Mutating a minibinder against an Exiguobacterium nucleotidyltransferase

The target is a nucleotidyltransferase family protein from Exiguobacterium.

Target sequence: MRLSEEEINQRLRDDLELQEMLTLVATLELPDWWMCAGYVRSIVWEENRYERPDIDIVYFDPIDLSEVTEKRHEGQLRRLSDVPWSVKNQARMHLINGLPPYKSAKDAISQFPETVTSIGVTKRPDFELYLPYGANDFADRIIRPTPAFQNDDDRYKIYRQRVIEKGWLTDPTFHVE

Starting binder sequence: MKKYTSEEIKKLIEKLAEKVNKGIEFTEEDKEDLKIIAEYFIEKGILKKEGYNENLDFFLKLAIYWGISKQ

Computed backbone of the complex, before any changes:
Amino acid sequence: MRLSEEEINQRLRDDLELQEMLTLVATLELPDWWMCAGYVRSIVWEENRYERPDIDIVYFDPIDLSEVTEKRHEGQLRRLSDVPWSVKNQARMHLINGLPPYKSAKDAISQFPETVTSIGVTKRPDFELYLPYGANDFADRIIRPTPAFQNDDDRYKIYRQRVIEKGWLTDPTFHVE
Amino acid sequence: MKKYTSEEIKKLIEKLAEKVNKGIEFTEEDKEDLKIIAEYFIEKGILKKEGYNENLDFFLKLAIYWGISKQ
Repeated sequence: MRLSEEEINQRLRDDLELQEMLTLVATLELPDWWMCAGYVRSIVWEENRYERPDIDIVYFDPIDLSEVTEKRHEGQLRRLSDVPWSVKNQARMHLINGLPPYKSAKDAISQFPETVTSIGVTKRPDFELYLPYGANDFADRIIRPTPAFQNDDDRYKIYRQRVIEKGWLTDPTFHVE
Repeated sequence: MKKYTSEEIKKLIEKLAEKVNKGIEFTEEDKEDLKIIAEYFIEKGILKKEGYNENLDFFLKLAIYWGISKQ
């Protein structure tokens, strides 16, 4: 059976560990927050998620750009949980990555290196899936760069390095572009 | 030392969430089910053991969020 966006949504809604983690993050009431990237992808693909060390939380607070506040949010989660949280304010990322400022957490997620890494979920209070490039690359196990990484030589090199590091290039179940 | 499956834990959560949504008070059996749910998440590394003891209200919020997120 070919994965659809509805089936991805249902698989994520049915994942007990994910839903508990989202409930924990929701208690912080972070502005425009999402859990995203590799952990969420691993659930969609039913991969071993315990070999992936980071649980990526992004939020968007253009008023308080300080790294101290990011670390305070991480500390709040670590009081409740031993999960390897990574909490990043996407409103400050332009100070680090040299790109134009993001407009929202969704904007940041849509500019991740691969289309299958550009996936986010939130719970405020209702569960919501953000899947800007649709389900087809998940369904067909296609590894391709997002436009942000396709059309810039330096970013395309980063995408290629990531494809190697994640083992996608040598795994015949994936189609790498 | 009984091991619960994720499906068994999901059923316990749904039962408790329904009670919270309807304003029904927890029985002693329901409180034991909360402990079972907490132990499952502690074993998975998602919830700290210390957090459970200090956050009983948190588990009520869990039941509410789970009930709200259905369909």

All structures and binding outcomes here come from computation, not experiment.

The first design mutates binder Gly51 to Val, in helix 3, and is a better predicted binder. Glycine has no steady contact with the target, whereas valine rests against target Leu80. This hydrophobic pairing may explain the gain, though binder Tyr65 and Trp66 also shift their contacts. Val51 joins the parent sequence, the best so far and the basis for the next design.

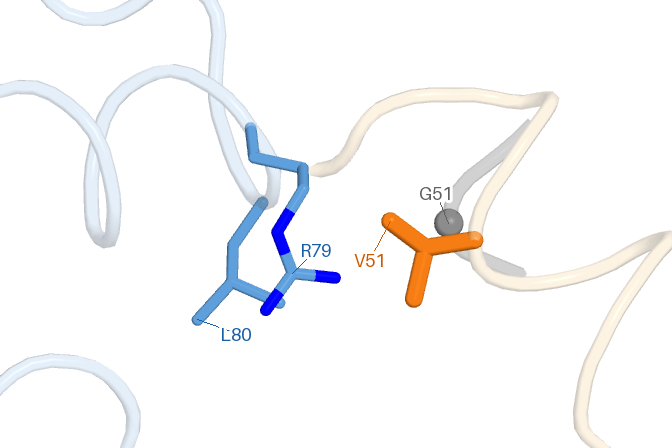
Gly51 to Val near target Arg79 and Leu80, with the old residue gray, the new one orange and the target's residues blue. Throughout, dashed lines are the polar contacts of just the one model drawn; the discussion ignores those that don't recur across predictions.

Mutating Phe41 to Glu, in binder helix 2, makes the design far less likely to bind, by the model. The phenyl ring lies against target Leu16 and Glu20; with glutamate, no reliable complex is predicted. A carboxylate probably suits neither the nonpolar leucine nor the neighboring acid. Phe41 stays.

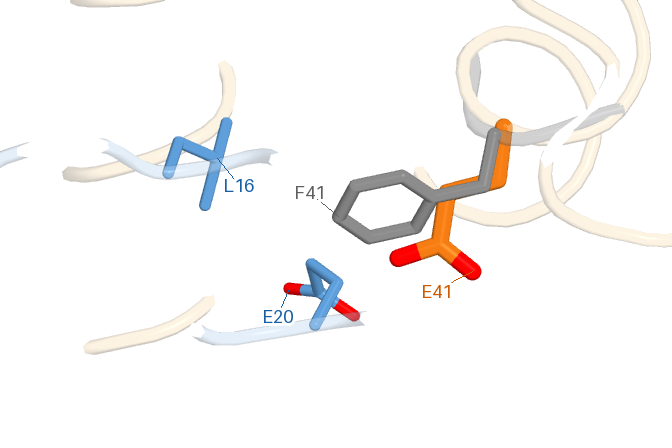
Phe41 to Glu, with target Leu16 and Glu20.

Next, Ile46 to Arg and Phe58 to Ile together give a much poorer predicted binder. In the parent sequence, loop residue Ile46 nestles among target Glu17, Glu20 and Met21, its backbone hydrogen-bonded to target Ser81, while Phe58 in helix 4 meets target Leu24 and Leu80. The variant cannot be placed with confidence. Either mutation could spoil the packing, and neither is kept.

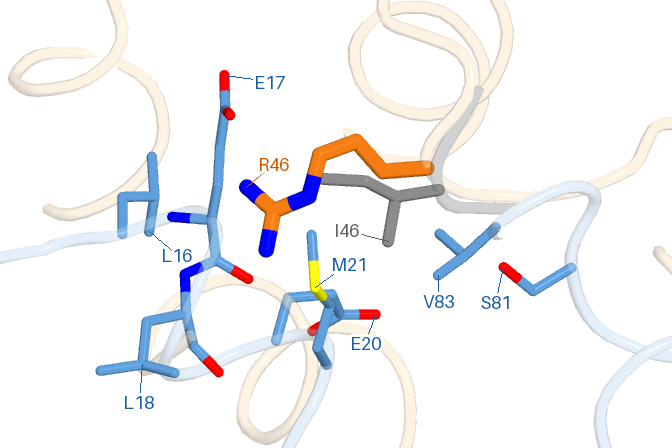
Ile46 to Arg, laid onto the parent's pose, with target Leu16, Glu17, Glu20, Met21 and Ser81.

With Leu47 to Tyr and Tyr65 to Arg, the design is more likely to bind, by the model. In the binder's loop, Leu47 only grazes target Leu24 and Leu80, but tyrosine contacts target Glu20 and Leu24 and hydrogen-bonds to that glutamate. In helix 4, Arg65 gives up the old ring's contacts with target Thr23, Ala26 and Thr27. The new hydrogen bond is a plausible benefit, but this design cannot separate the mutations. Both are carried forward.

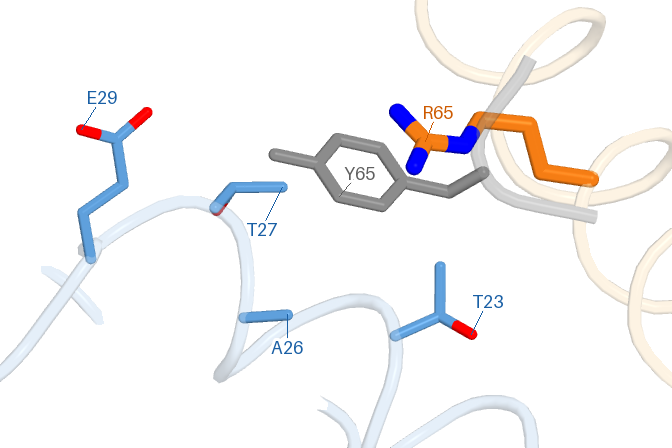
Tyr65 to Arg, with target Thr23, Ala26, Thr27 and Glu29.

Leu56 to Pro, in binder helix 4, yields a better predicted binder and is kept. Neither residue has a lasting contact with the target. Elsewhere, binder Ile68 reaches target Pro125 and binder Leu62 loosens from target Thr23. Proline restricts the backbone and might adjust how the helix sits, but the contacts offer no direct explanation.

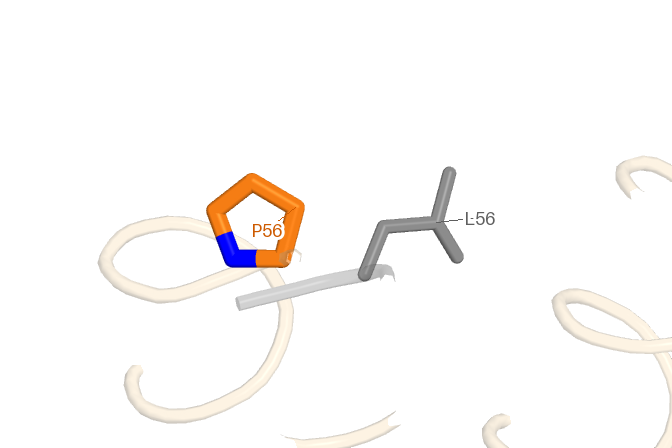
Leu56 to Pro, with no target residue near enough to draw.

Changing Lys44 to Arg, in binder helix 2, leaves the design about as likely to bind, by the model. Both side chains lie along target Glu17 and form a salt bridge with it, so either positive group appears to serve. The parent sequence retains lysine.

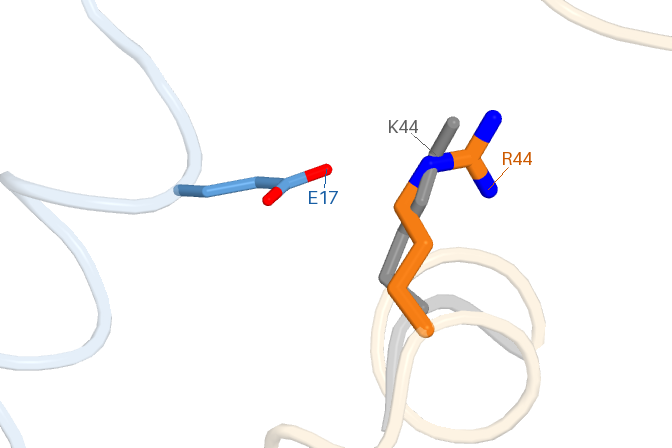
Lys44 to Arg, with target Glu17.

A poorer predicted binder results from Leu62 to Val, in binder helix 4. Leucine only brushes target Glu20, Thr23 and Thr27, while valine settles against Thr23. However, among other shifts, binder Trp66 loses its hydrogen bond to target Glu20, and binder Tyr40 leaves target Leu16. Those losses, or valine's lower helix propensity, may outweigh the closer contact. Leu62 stays.

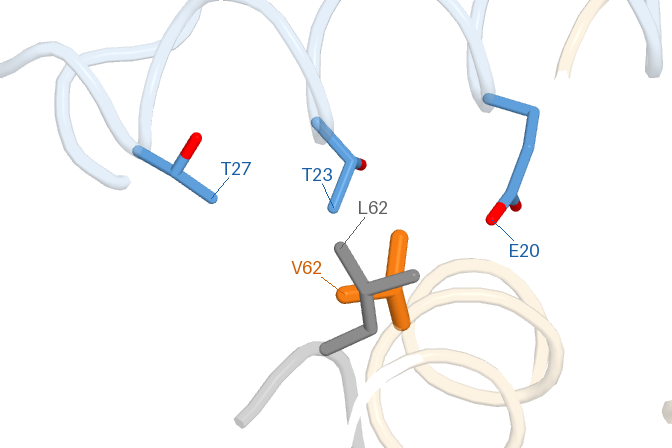
Leu62 to Val, with target Glu20, Thr23 and Thr27.

Ser6 to Leu, in binder helix 1, makes the design much less likely to bind, by the model. Both residues touch target Leu16, but with leucine, binder Ile9 and Tyr40 lose contact with it as binder Ile13 moves in. The larger side chain may disturb an already occupied patch. It is dropped.

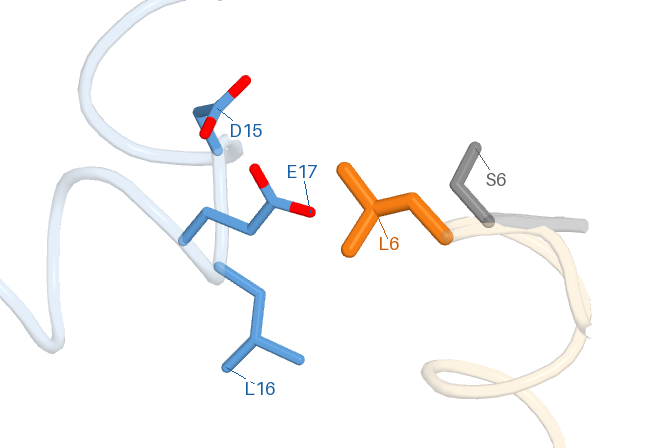
Ser6 to Leu, with the old binder laid onto the new pose beside target Asp15, Leu16 and Glu17.

The design carrying Tyr40 to Met, in helix 2, is a poorer predicted binder. Tyrosine leans on target Leu16; methionine finds no stable partner, and binder Phe41 also loses that leucine. A flexible chain seems a weak substitute for the broad ring, so Tyr40 remains.

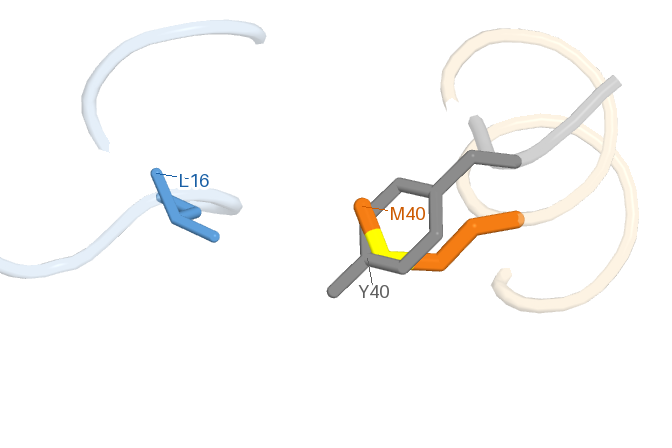
Tyr40 to Met, with target Leu16.

After Phe41 to Trp, the binder is less likely to bind, by the model. Tryptophan keeps the contacts with target Leu16 and Glu20 and adds Glu17. Yet binder Tyr40 slips off target Leu16, and binder Lys10 loses its hydrogen bond to the backbone of target Asp14. The bigger ring perhaps displaces its neighbors, and it is not adopted.

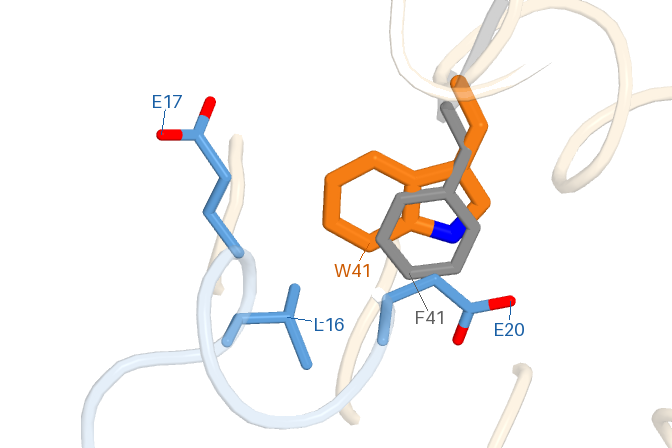
Phe41 to Trp, with target Leu16, Glu17 and Glu20.

Mutating binder Tyr40 to Val gives a far poorer predicted binder and is discarded. Like methionine, valine fails to hold target Leu16. Its short, branched side chain also suits a helix less well, which may account for the larger setback.

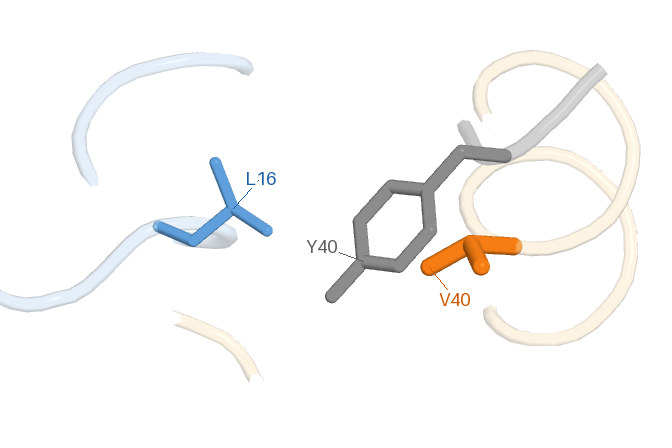
Tyr40 to Val, with target Leu16.

Asn53 to Glu, in binder helix 3, makes the design more likely to bind, by the model. Neither residue steadily touches the target, so the effect is presumably indirect. The backbone of binder Gly45 gains hydrogen bonds to target Ser81 and Val83, and binder Ile13 meets target Leu16. Meanwhile, binder Val51 leaves target Leu80 and binder Trp66 leaves target Glu20. A better-seated loop may more than compensate. Glu53 enters the parent sequence.

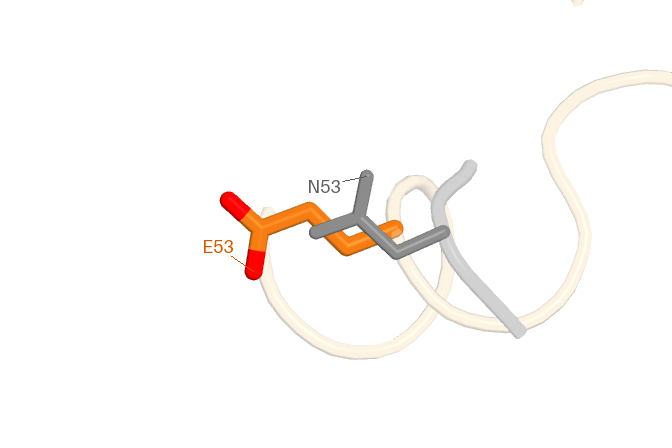
Asn53 to Glu, with no target residue near enough to draw.

Combining Lys44 to Gly with Ala63 to Ser produces a much poorer predicted binder. Glycine forfeits the packing and salt bridge with target Glu17, while serine, in helix 4, hydrogen-bonds to target Glu20, which alanine hardly reaches. The lost charge and a more flexible helix 2 could be responsible, but neither mutation is tested alone. Both are dropped.

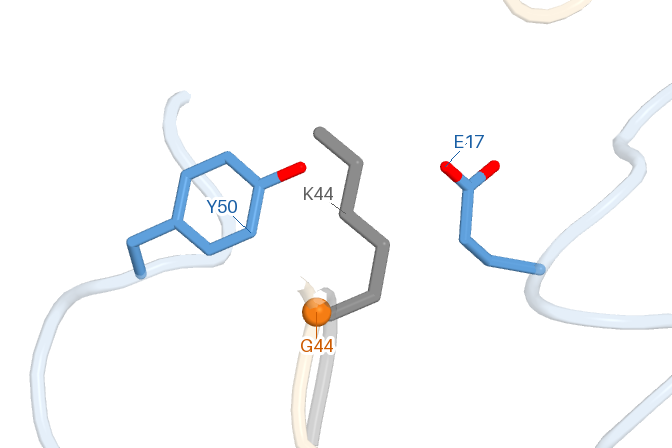
Lys44 to Gly, with target Glu17 and Tyr50.

With Tyr47 to Lys and Ala63 to Lys, the design is far less likely to bind, by the model. Binder Tyr47 hydrogen-bonds to target Glu20 and Ala63 skims it, but the variant has no dependable bound arrangement. Positive charge near this acid is apparently not enough, though the blame cannot be divided. The parent sequence stands.

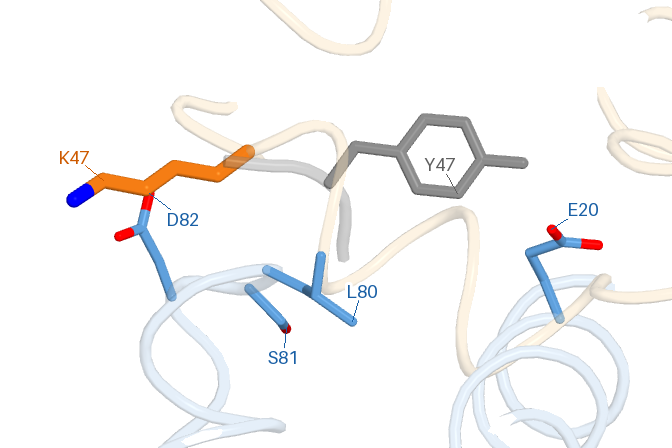
Tyr47 to Lys, laid onto the parent's pose, with target Glu20, Leu80, Ser81 and Asp82.

Ile9 to Met, paired with Glu54 to Asp, gives a far poorer predicted binder. Binder position 9 still touches target Leu16, and position 54 still lacks a steady partner. Despite some gains elsewhere, binder Gly45 loses its hydrogen bonds to target Ser81 and Val83, as does binder Tyr40 to target Glu17. These losses may matter, but cannot be traced to either mutation. Neither is kept.

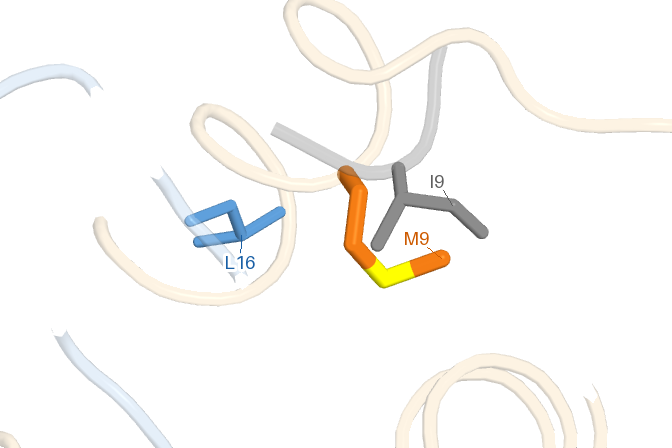
Ile9 to Met, with target Leu16.

Mutating binder Tyr47 to Leu restores the starting residue and leaves the design much less likely to bind, by the model. Leucine loses the packing and hydrogen bond with target Glu20 and only grazes target Leu80 and Ser81. The backbones of binder Gly45 and Ile46 also release target Ser81. This single mutation isolates the value of Tyr47, which stays, and suggests that it helps seat the loop.

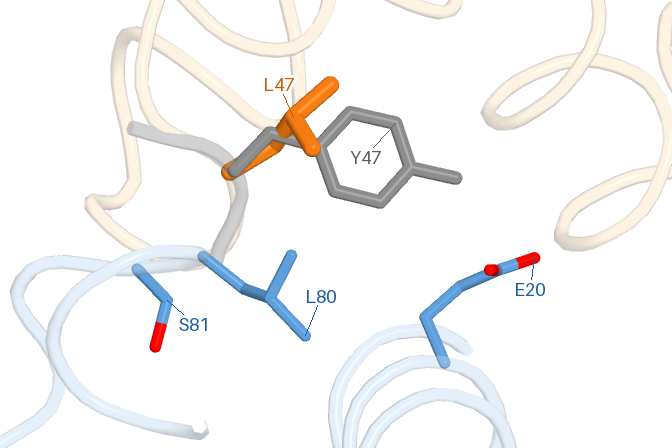
Tyr47 to Leu, with target Glu20, Leu80 and Ser81.

The best design overall carries Leu47 to Tyr, Gly51 to Val, Asn53 to Glu, Leu56 to Pro and Tyr65 to Arg. It is a far better predicted binder than the start, with a confidently modelled interface.

Final binder sequence: MKKYTSEEIKKLIEKLAEKVNKGIEFTEEDKEDLKIIAEYFIEKGIYKKEVYEENPDFFLKLAIRWGISKQ

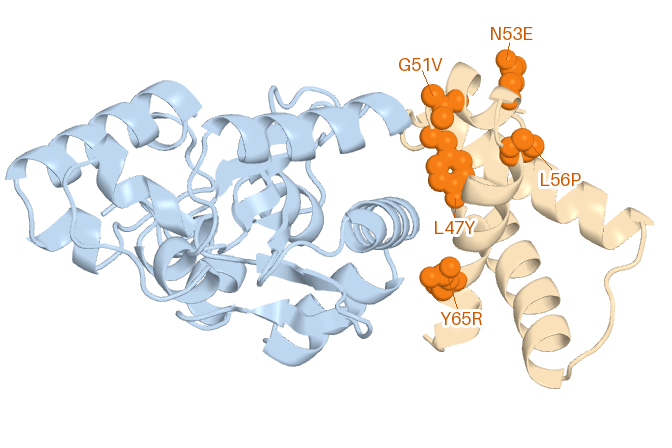
The final complex, with the target pale blue, the binder pale orange and side chains that differ from the start as orange spheres.

Against this target, the predictions favor a hydrophobic cluster around target Leu16, including binder Ile9, Ile13, Tyr40, Phe41 and Trp66. They favor lysine or arginine at binder position 44 for target Glu17, and tyrosine at 47 for target Glu20. The binder loop from Gly45 to Lys48 sets Ile46 against target Met21, makes backbone hydrogen bonds along target Leu80 through Val83, and pairs Lys48 with target Asp82. Binder Phe58 and Phe59 cover target Leu80, and binder Leu62 meets target Thr23 and Thr27. Binder Pro56 and Glu53 seem to help indirectly.

The predictions disfavor leucine at binder position 6 or 47, methionine or valine at 40, an acid or a larger ring at 41, and valine at 62. A new contact is best judged together with whatever its neighbors lose.